Engineer: The target is a DUF2513 domain-containing protein from Mycolicibacterium.

Target sequence: MTEPVSAAQNTLRSEILDAASHDWVPMIEVDQIVTQQQLAAGDGERFDLVTSVVRTMLQEGLVSVGDLPGDGAETPDWGLSPDASVERIRGMYVDRHGEPEEWQYRIWFGLALGGDVRATSAG

Starting nanobody sequence: QVQLVESGGGLVQAGGSLRLSCAASGSDFRILGMGWYRQAPGKQREVVATSISRRLLFYADSVKGRFTISRDNDKNTVDLQMNNLKPEDTADYYCRAATLDSDGDITAYWGQGTQVTVSS

Predicted structure:
């Protein structure tokens, strides 16, 4: 089932991918993209937008999400399913949004090795 | 352990400029984000400007267009150029940095502050 993608969802997706192409992306940067580009009117809309876009990007294999990797690691990766990753993000980013130190630099996104490797179309 | 040291505060007349600087020093750390906060007497501390990542900057609405934050990742410094200063900019200015160490621990550090006074 494919849902229509909103302009806000397209913008956030594109901005996350652009940022991830340059460096790993902390959750504070995802949150500030929403704020600075005015993609949501309030917290409810913000949380729905962020979790929905992140879920689809994980499902499509475009990004991985995890703790900031140590030396030698290639990408942030909790090793969780997309749904489990979104639930962890919800518990930190949504449920504790008013406690920014609990999420701002504790959730990281990187380009997934299988999702965007050398822009190949071989499926 | 990381130590943040601010400098550049002082007394300036309205319409003037100041440049604040903050340097991070210590061992076993990498800067994730770095920025400036301020606290006026009797008020809550508020964010002024932050280098959220190597690419994304944030400015409070009250300083947008007048203040410019810049970050030097080689020197672990963040500067705040404050132009067209107003009496309401009078405050103690604090540097804050989010850091990562080799154990993977993320810690936020605060400087001791530098006073900015803008006379009318």
């Amino acid at each position: 089932m494919t849902e229509p993608v909103s302009a806000a969802q397209n913008t956030l997706r594109s901005e996350i991918l652009d940022a991830a192409s340059h460096d790993w992306v902390p959750m504070i940067e995802v949150d500030q993209i929403v704020t600075q580009q005015q993609l949501a009117a309030g917290d409810g809309e913000r949380f729905d937008l962020v979790t929905s876009v992140v879920r689809t990007m994980l499902q499509e294999g475009l990004v991985s999400v995890g703790d900031l990797p140590g030396d030698g690691a290639e990408t942030p990766d909790w090793g969780l399913s997309p749904d489990a990753s979104v639930e962890r993000i919800r518990g930190m980013y949504v449920d504790r949004h008013g406690e920014p130190e609990e999420w701002q630099y504790r959730i990281w996104f990187g380009l997934a090795l299988g999702g965007d490797v050398r822009a190949t179309s071989a499926g | 352990q990381v130590q943040l040291v601010e400098s550049g505060g002082g007394l300036v007349q309205a319409g003037g400029s100041l440049r604040l600087s903050c340097a991070a020093s210590g061992s076993d750390f990498r800067i994730l984000g770095m920025g400036w906060y301020r606290q006026a007497p009797g008020k809550q501390r508020e964010v002024v400007a932050t280098s959220i990542s190597r690419r994304l900057l944030f400015y409070a609405d009250s300083v947008k267009g007048r203040f410019t934050i810049s970050r030097d990742n080689d020197k672990n410094t963040v500067d705040l150029q404050m132009n067209n200063l107003k009496p309401e900019d009078t405050a103690d200015y604090y540097c804050r940095a989010a850091t990562l160490d080799s154990d993977g621990d993320i810690t936020a550090y605060w400087g001791q502050g530098t006073q900015v006074t803008v006379s009318s």

Analyst: Every structure and binding outcome here is predicted, and none is measured.

Engineer: With each chain numbered sequentially, does I52Y/R55S/L100F in the nanobody impair binding?

Analyst: Yes, binding is predicted to be impaired, so the starting design remains the reference. There, binder I52 rests against target I28 and Q32 and makes a backbone hydrogen bond to Y105. Binder R55 forms a salt bridge with target D18 and touches H22, while binder L100 meets target L68. The candidate cannot be placed reliably on the target. Tyrosine may be too bulky at 52, but any of the changes could be responsible.

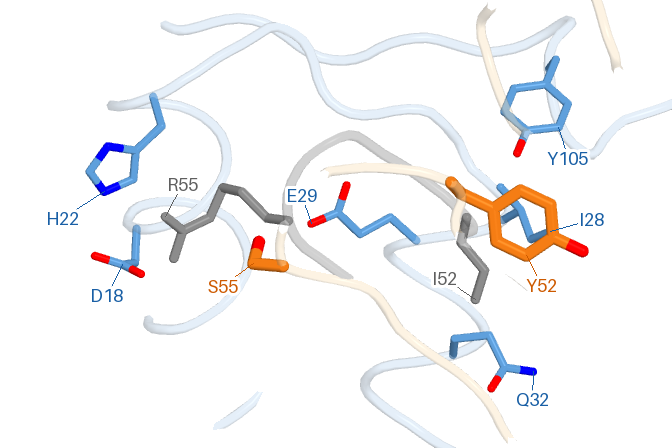
I52Y and R55S are overlaid on the reference pose near target D18, H22, I28, Q32 and Y105, with old side chains gray, new ones orange and target residues blue. Only one of the repeated predictions is pictured each time, with dashes for its possible hydrogen bonds; the discussion ignores those that don't recur across predictions.

Engineer: Does A98V give better affinity than the reference has?

Analyst: Yes, better predicted affinity, and the change is kept. In CDR3, both alanine and valine lie against target Y105. Valine's extra methyl groups probably cover that aromatic ring more fully.

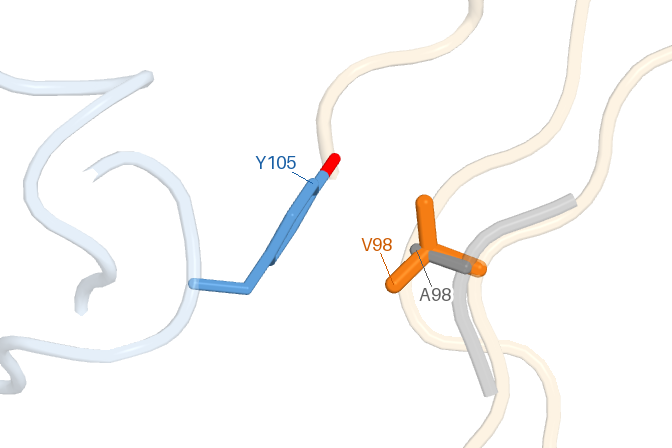
A98V is shown beside target Y105.

Engineer: Does the F58V candidate bind less or more avidly than the reference?

Analyst: More avidly, by prediction, so V58 carries forward. The CDR2 phenylalanine only grazes target Q32 and Q36, whereas valine settles against Q32, suggesting that a compact side chain fits this helix better. Nearby, binder R55 gains a salt bridge with target E29 and loses contact with H22.

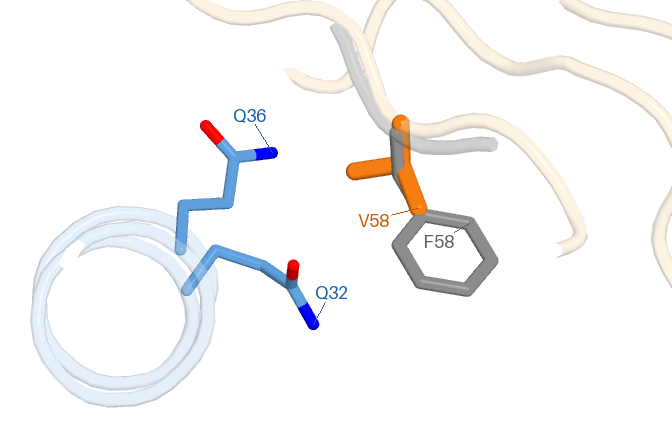
F58V is shown with target Q32 and Q36.

Engineer: What's the likely effect of S53K/L57V?

Analyst: Likely a large loss in predicted binding, so neither change is kept. In the reference, binder S53 hydrogen-bonds to target E29, and binder L57 has a backbone hydrogen bond to target Q36. The candidate has no dependable pose. Lysine might seem a good partner for glutamate, but it may not fit where the small serine does. Its effect cannot be separated from that of L57V.

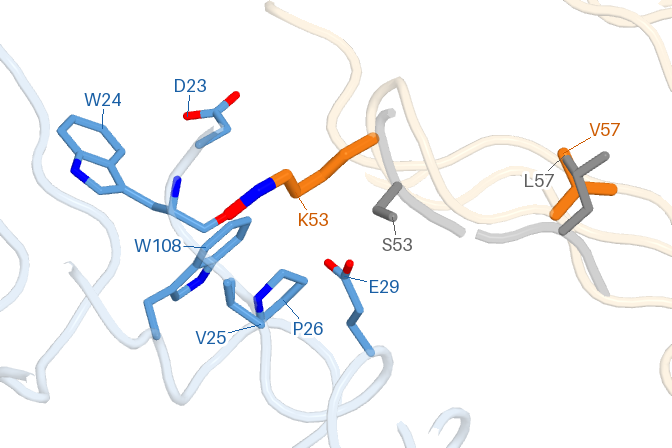
S53K and L57V are shown with target D23, W24, P26, E29 and W108.

Engineer: Would D103R hurt how the binder sticks to the target?

Analyst: No, no real effect is expected, and the reference stands. Neither side chain at this CDR3 position makes lasting contact with the target, which may be why reversing the charge matters so little. Binder R55 regains its contact with target H22 without evident benefit.

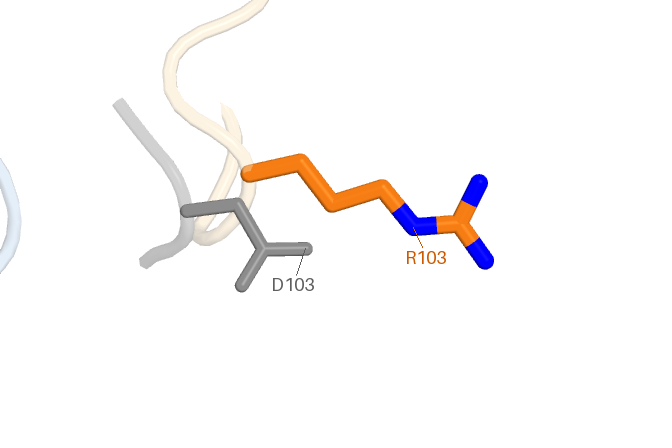
D103R is shown with no target residue close enough to draw.

Engineer: Is L56F/A108P likely to strengthen binding?

Analyst: Yes, that is the prediction, and this becomes the reference. Binder L56 lies across target E29, Q32 and Q36, and phenylalanine extends that patch to I33, plausibly burying more of the helix. Binder position 108 stays off the target as either alanine or proline. Binder R55 touches target H22 but gives up A19 and its salt bridges with D18 and E29, so those bridges appear dispensable. The contacts point to F56, though this pair alone cannot settle the credit.

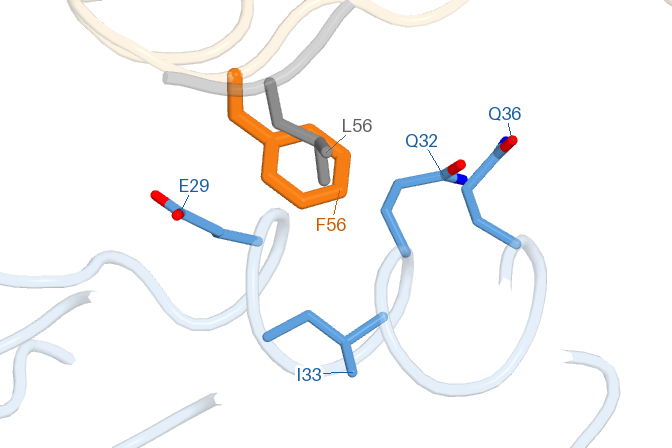
L56F is shown against target E29, Q32, I33 and Q36.

Engineer: Does L32N impair binding?

Analyst: Yes, predicted binding is severely impaired, so leucine stays. Binder L32, in CDR1, nestles among target L68, Y105 and W108. With asparagine, no convincing complex emerges. The two side chains are similar in size, so the likely problem is burying a polar amide in a hydrophobic cluster.

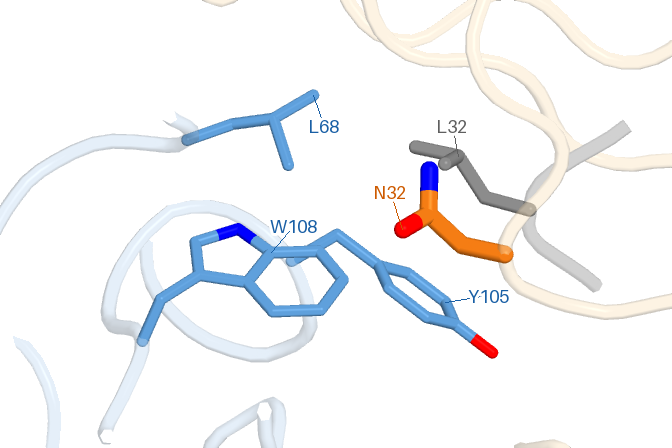
L32N is shown with target L68, Y105 and W108.

Engineer: Does D28I/T107D give better affinity than the reference has?

Analyst: Yes, the computed affinity is better, and both changes carry forward. Neither position 28 in CDR1 nor 107 in CDR3 holds a steady target contact before or after. Binder F29 does newly reach target D71, perhaps through a shift in CDR1, but the contacts do not reveal which change helps.

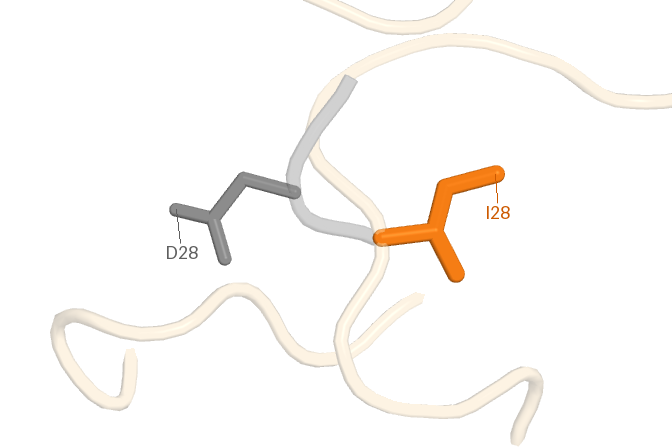
D28I is shown with no target residue within drawing range.

Engineer: Does I52P/S53T/F56L bind less or more avidly?

Analyst: Less avidly, as modelled, so the reference holds. Proline at 52 keeps target I28 and the backbone hydrogen bond to Y105 but loses E29 and Q32. Threonine at 53 touches target P26 and E29 without serine's hydrogen bond, and leucine at 56 loses target I33 and Q36. Binder L57 recovers its backbone hydrogen bond to Q36, apparently too little to offset the thinner CDR2 contact.

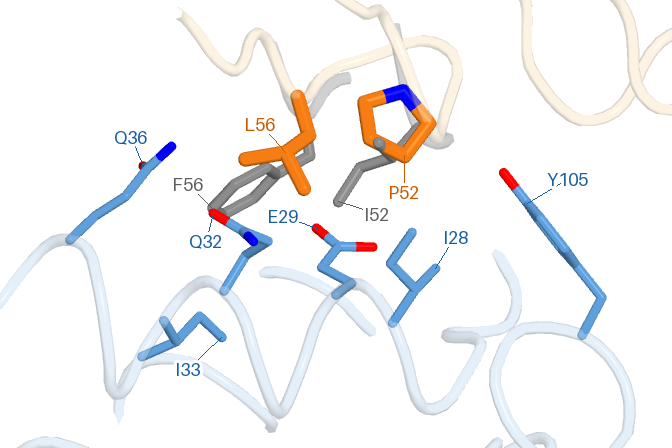
I52P and F56L are shown with target I28, E29, Q32, I33, Q36 and Y105.

Engineer: What's the likely effect of R30E/F56D?

Analyst: A large loss in binding is predicted, and both changes are dropped. In the reference, binder R30 merely brushes target W24, while binder F56 covers the helix from E29 to Q36. The candidate's placement is uncertain. Aspartate removes the ring and would put a negative charge near target E29, a plausible cause, although R30E also adds negative charge facing an acidic target.

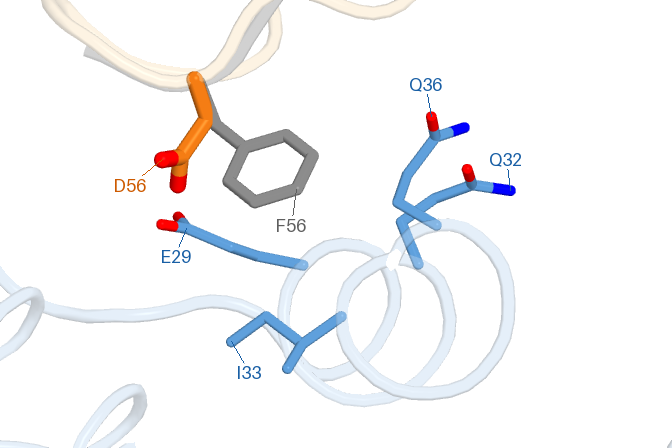
F56D is overlaid on the reference pose beside target E29, Q32, I33 and Q36.

Engineer: Would F56L alone hurt how the binder sticks?

Analyst: Yes, it's predicted to hurt, so F56 stays. Leucine still meets target E29, Q32 and Q36 but falls short of I33. Binder I106 also loses target Y105, while binder L57 regains its backbone hydrogen bond to target Q36. Because binder P108 remains in place, this isolates a benefit from phenylalanine, probably its longer reach.

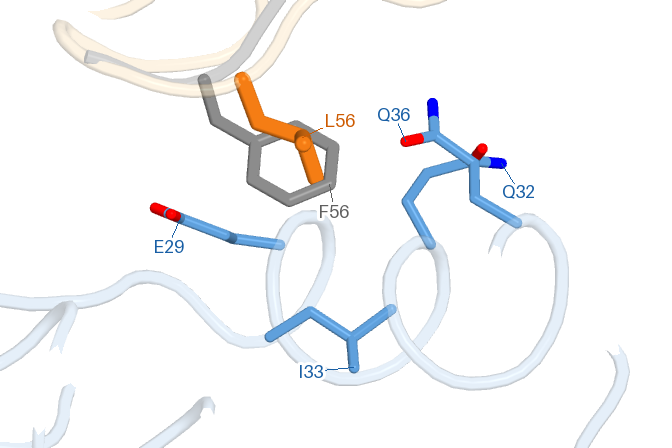
F56L is shown with target E29, Q32, I33 and Q36.

Engineer: Is L32M/R55N likely to strengthen binding?

Analyst: No, it is expected to weaken it, and the reference is unchanged. Methionine keeps leucine's contacts with target L68, Y105 and W108. Asparagine only skims target H22 and D23, where arginine leans on H22. Elsewhere, binder F29 loses target D71 and binder L100 loses target L68. Either a different fit at 32 or the shorter side chain at 55 could account for the decline.

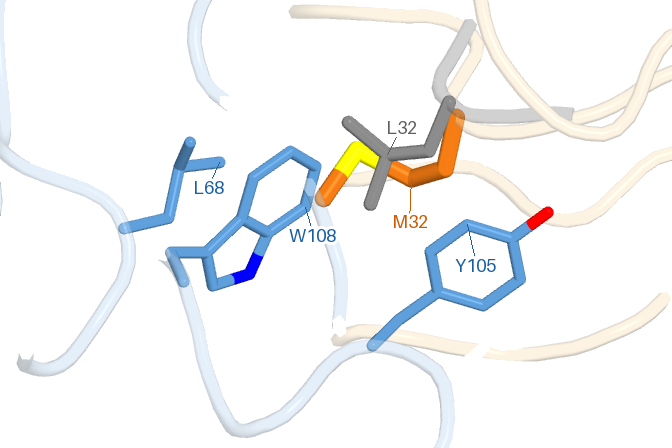
L32M is shown among target L68, Y105 and W108.

Engineer: Does R54V impair binding?

Analyst: No, predicted binding is about the same, and the reference keeps R54. Arginine and valine at this CDR2 position both make only glancing contact with target D23, so the positive charge seems to contribute little.

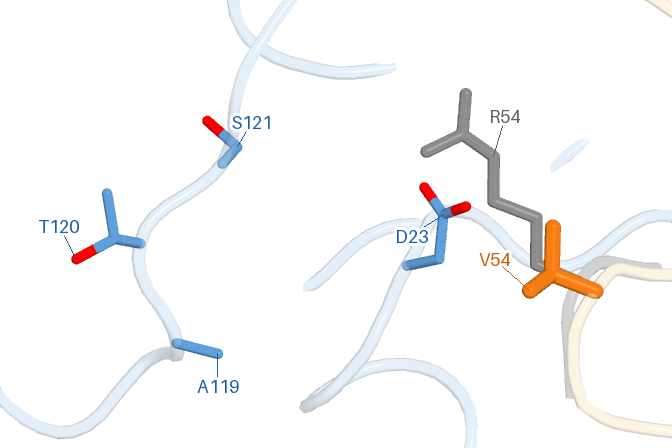
R54V is shown with target D23, A119, T120 and S121.

Engineer: Does F29Y/I52W/I106Y give better affinity than the reference has?

Analyst: No, far poorer predicted affinity, and none of it is kept. In the reference, binder F29 touches target D71, binder I52 fits against target I28, E29 and Q32, and binder I106 lies on target Y105. With all three enlarged, no trustworthy pose is found. Crowding at 52 would agree with the earlier candidate containing I52Y, but neither isolates that position.

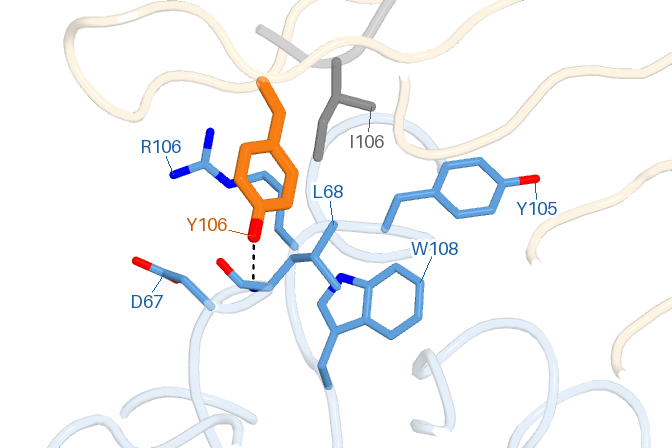
I106Y is shown with target D67, L68, Y105, R106 and W108.

Engineer: Does F56L/V58F bind less or more avidly?

Analyst: Less avidly, according to the prediction, so F56 and V58 remain. Leucine loses target I33 and Q36, and phenylalanine at 58 trades valine's close contact with Q32 for a light touch on Q32 and Q36. Binder R55 gains a salt bridge to target D18 and a hydrogen bond to H22, and binder L57 a backbone hydrogen bond to target Q36. These polar links apparently cannot replace the lost packing.

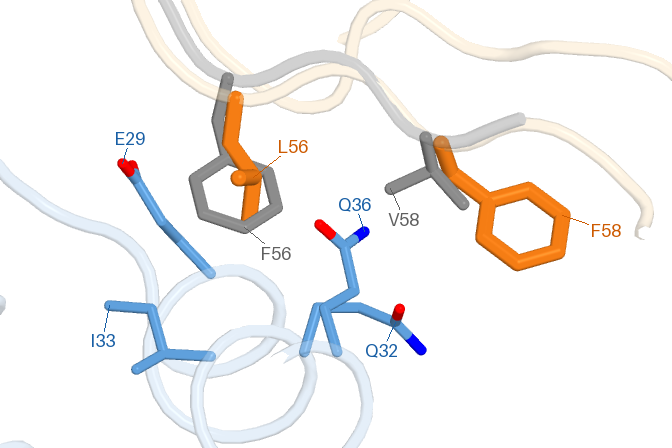
F56L and V58F are shown with target E29, Q32, I33 and Q36.

Engineer: What's the likely effect of L57S/L100A/G104L?

Analyst: Likely a gain in predicted binding, and all three changes are kept. Binder position 57 has no stable target contact in either the reference or the candidate. In CDR3, alanine at 100 largely gives up leucine's contact with target L68, but leucine at 104 reaches target G70, where glycine makes no lasting contact. Binder F29 also gains G70. Covering this loop, whose glycine leaves the backbone exposed, may explain the gain, though no change is isolated.

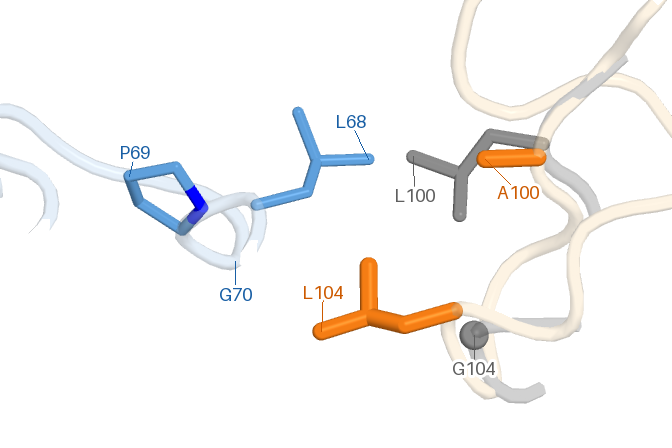
G104L and L100A are shown with target L68, P69 and G70.

Engineer: Which design is best overall?

Analyst: That last candidate, which is predicted to bind far better than the start, with a confidently modelled interface. It carries D28I/L56F/L57S/F58V/A98V/L100A/G104L/T107D/A108P.

Final sequence: QVQLVESGGGLVQAGGSLRLSCAASGSIFRILGMGWYRQAPGKQREVVATSISRRFSVYADSVKGRFTISRDNDKNTVDLQMNNLKPEDTADYYCRAVTADSDLDIDPYWGQGTQVTVSS

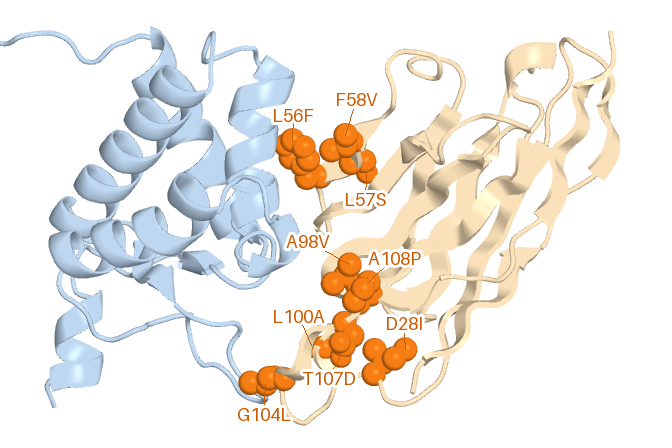
The whole final complex is shown with the target pale blue, the binder pale orange and side chains that differ from the start as orange spheres.

Engineer: What does this target want from a binder?

Analyst: The predictions favor well-fitted hydrophobic contact on two patches. Around target L68, Y105 and W108, they favor leucine at binder position 32, with binder V98 and I106 against Y105. Along the target helix from I28 to Q36, they favor phenylalanine at binder 56 and compact valine at 58. Binder I52 and the small S53, which hydrogen-bonds to target E29, also look worth keeping, though their replacements appear only in combinations. At the edges, binder F29 and L104 cover the target's G70 loop, and binder R30 and R55 meet the stretch from target H22 to W24, with less certain individual value.

The predictions argue against a polar amide at binder 32, a smaller side chain at 56 and a bulky ring at 58. More tentatively, they disfavor large residues at 52 and 53 and negative charge near target E29. On this surface, they tend to reward close packing over extra salt bridges.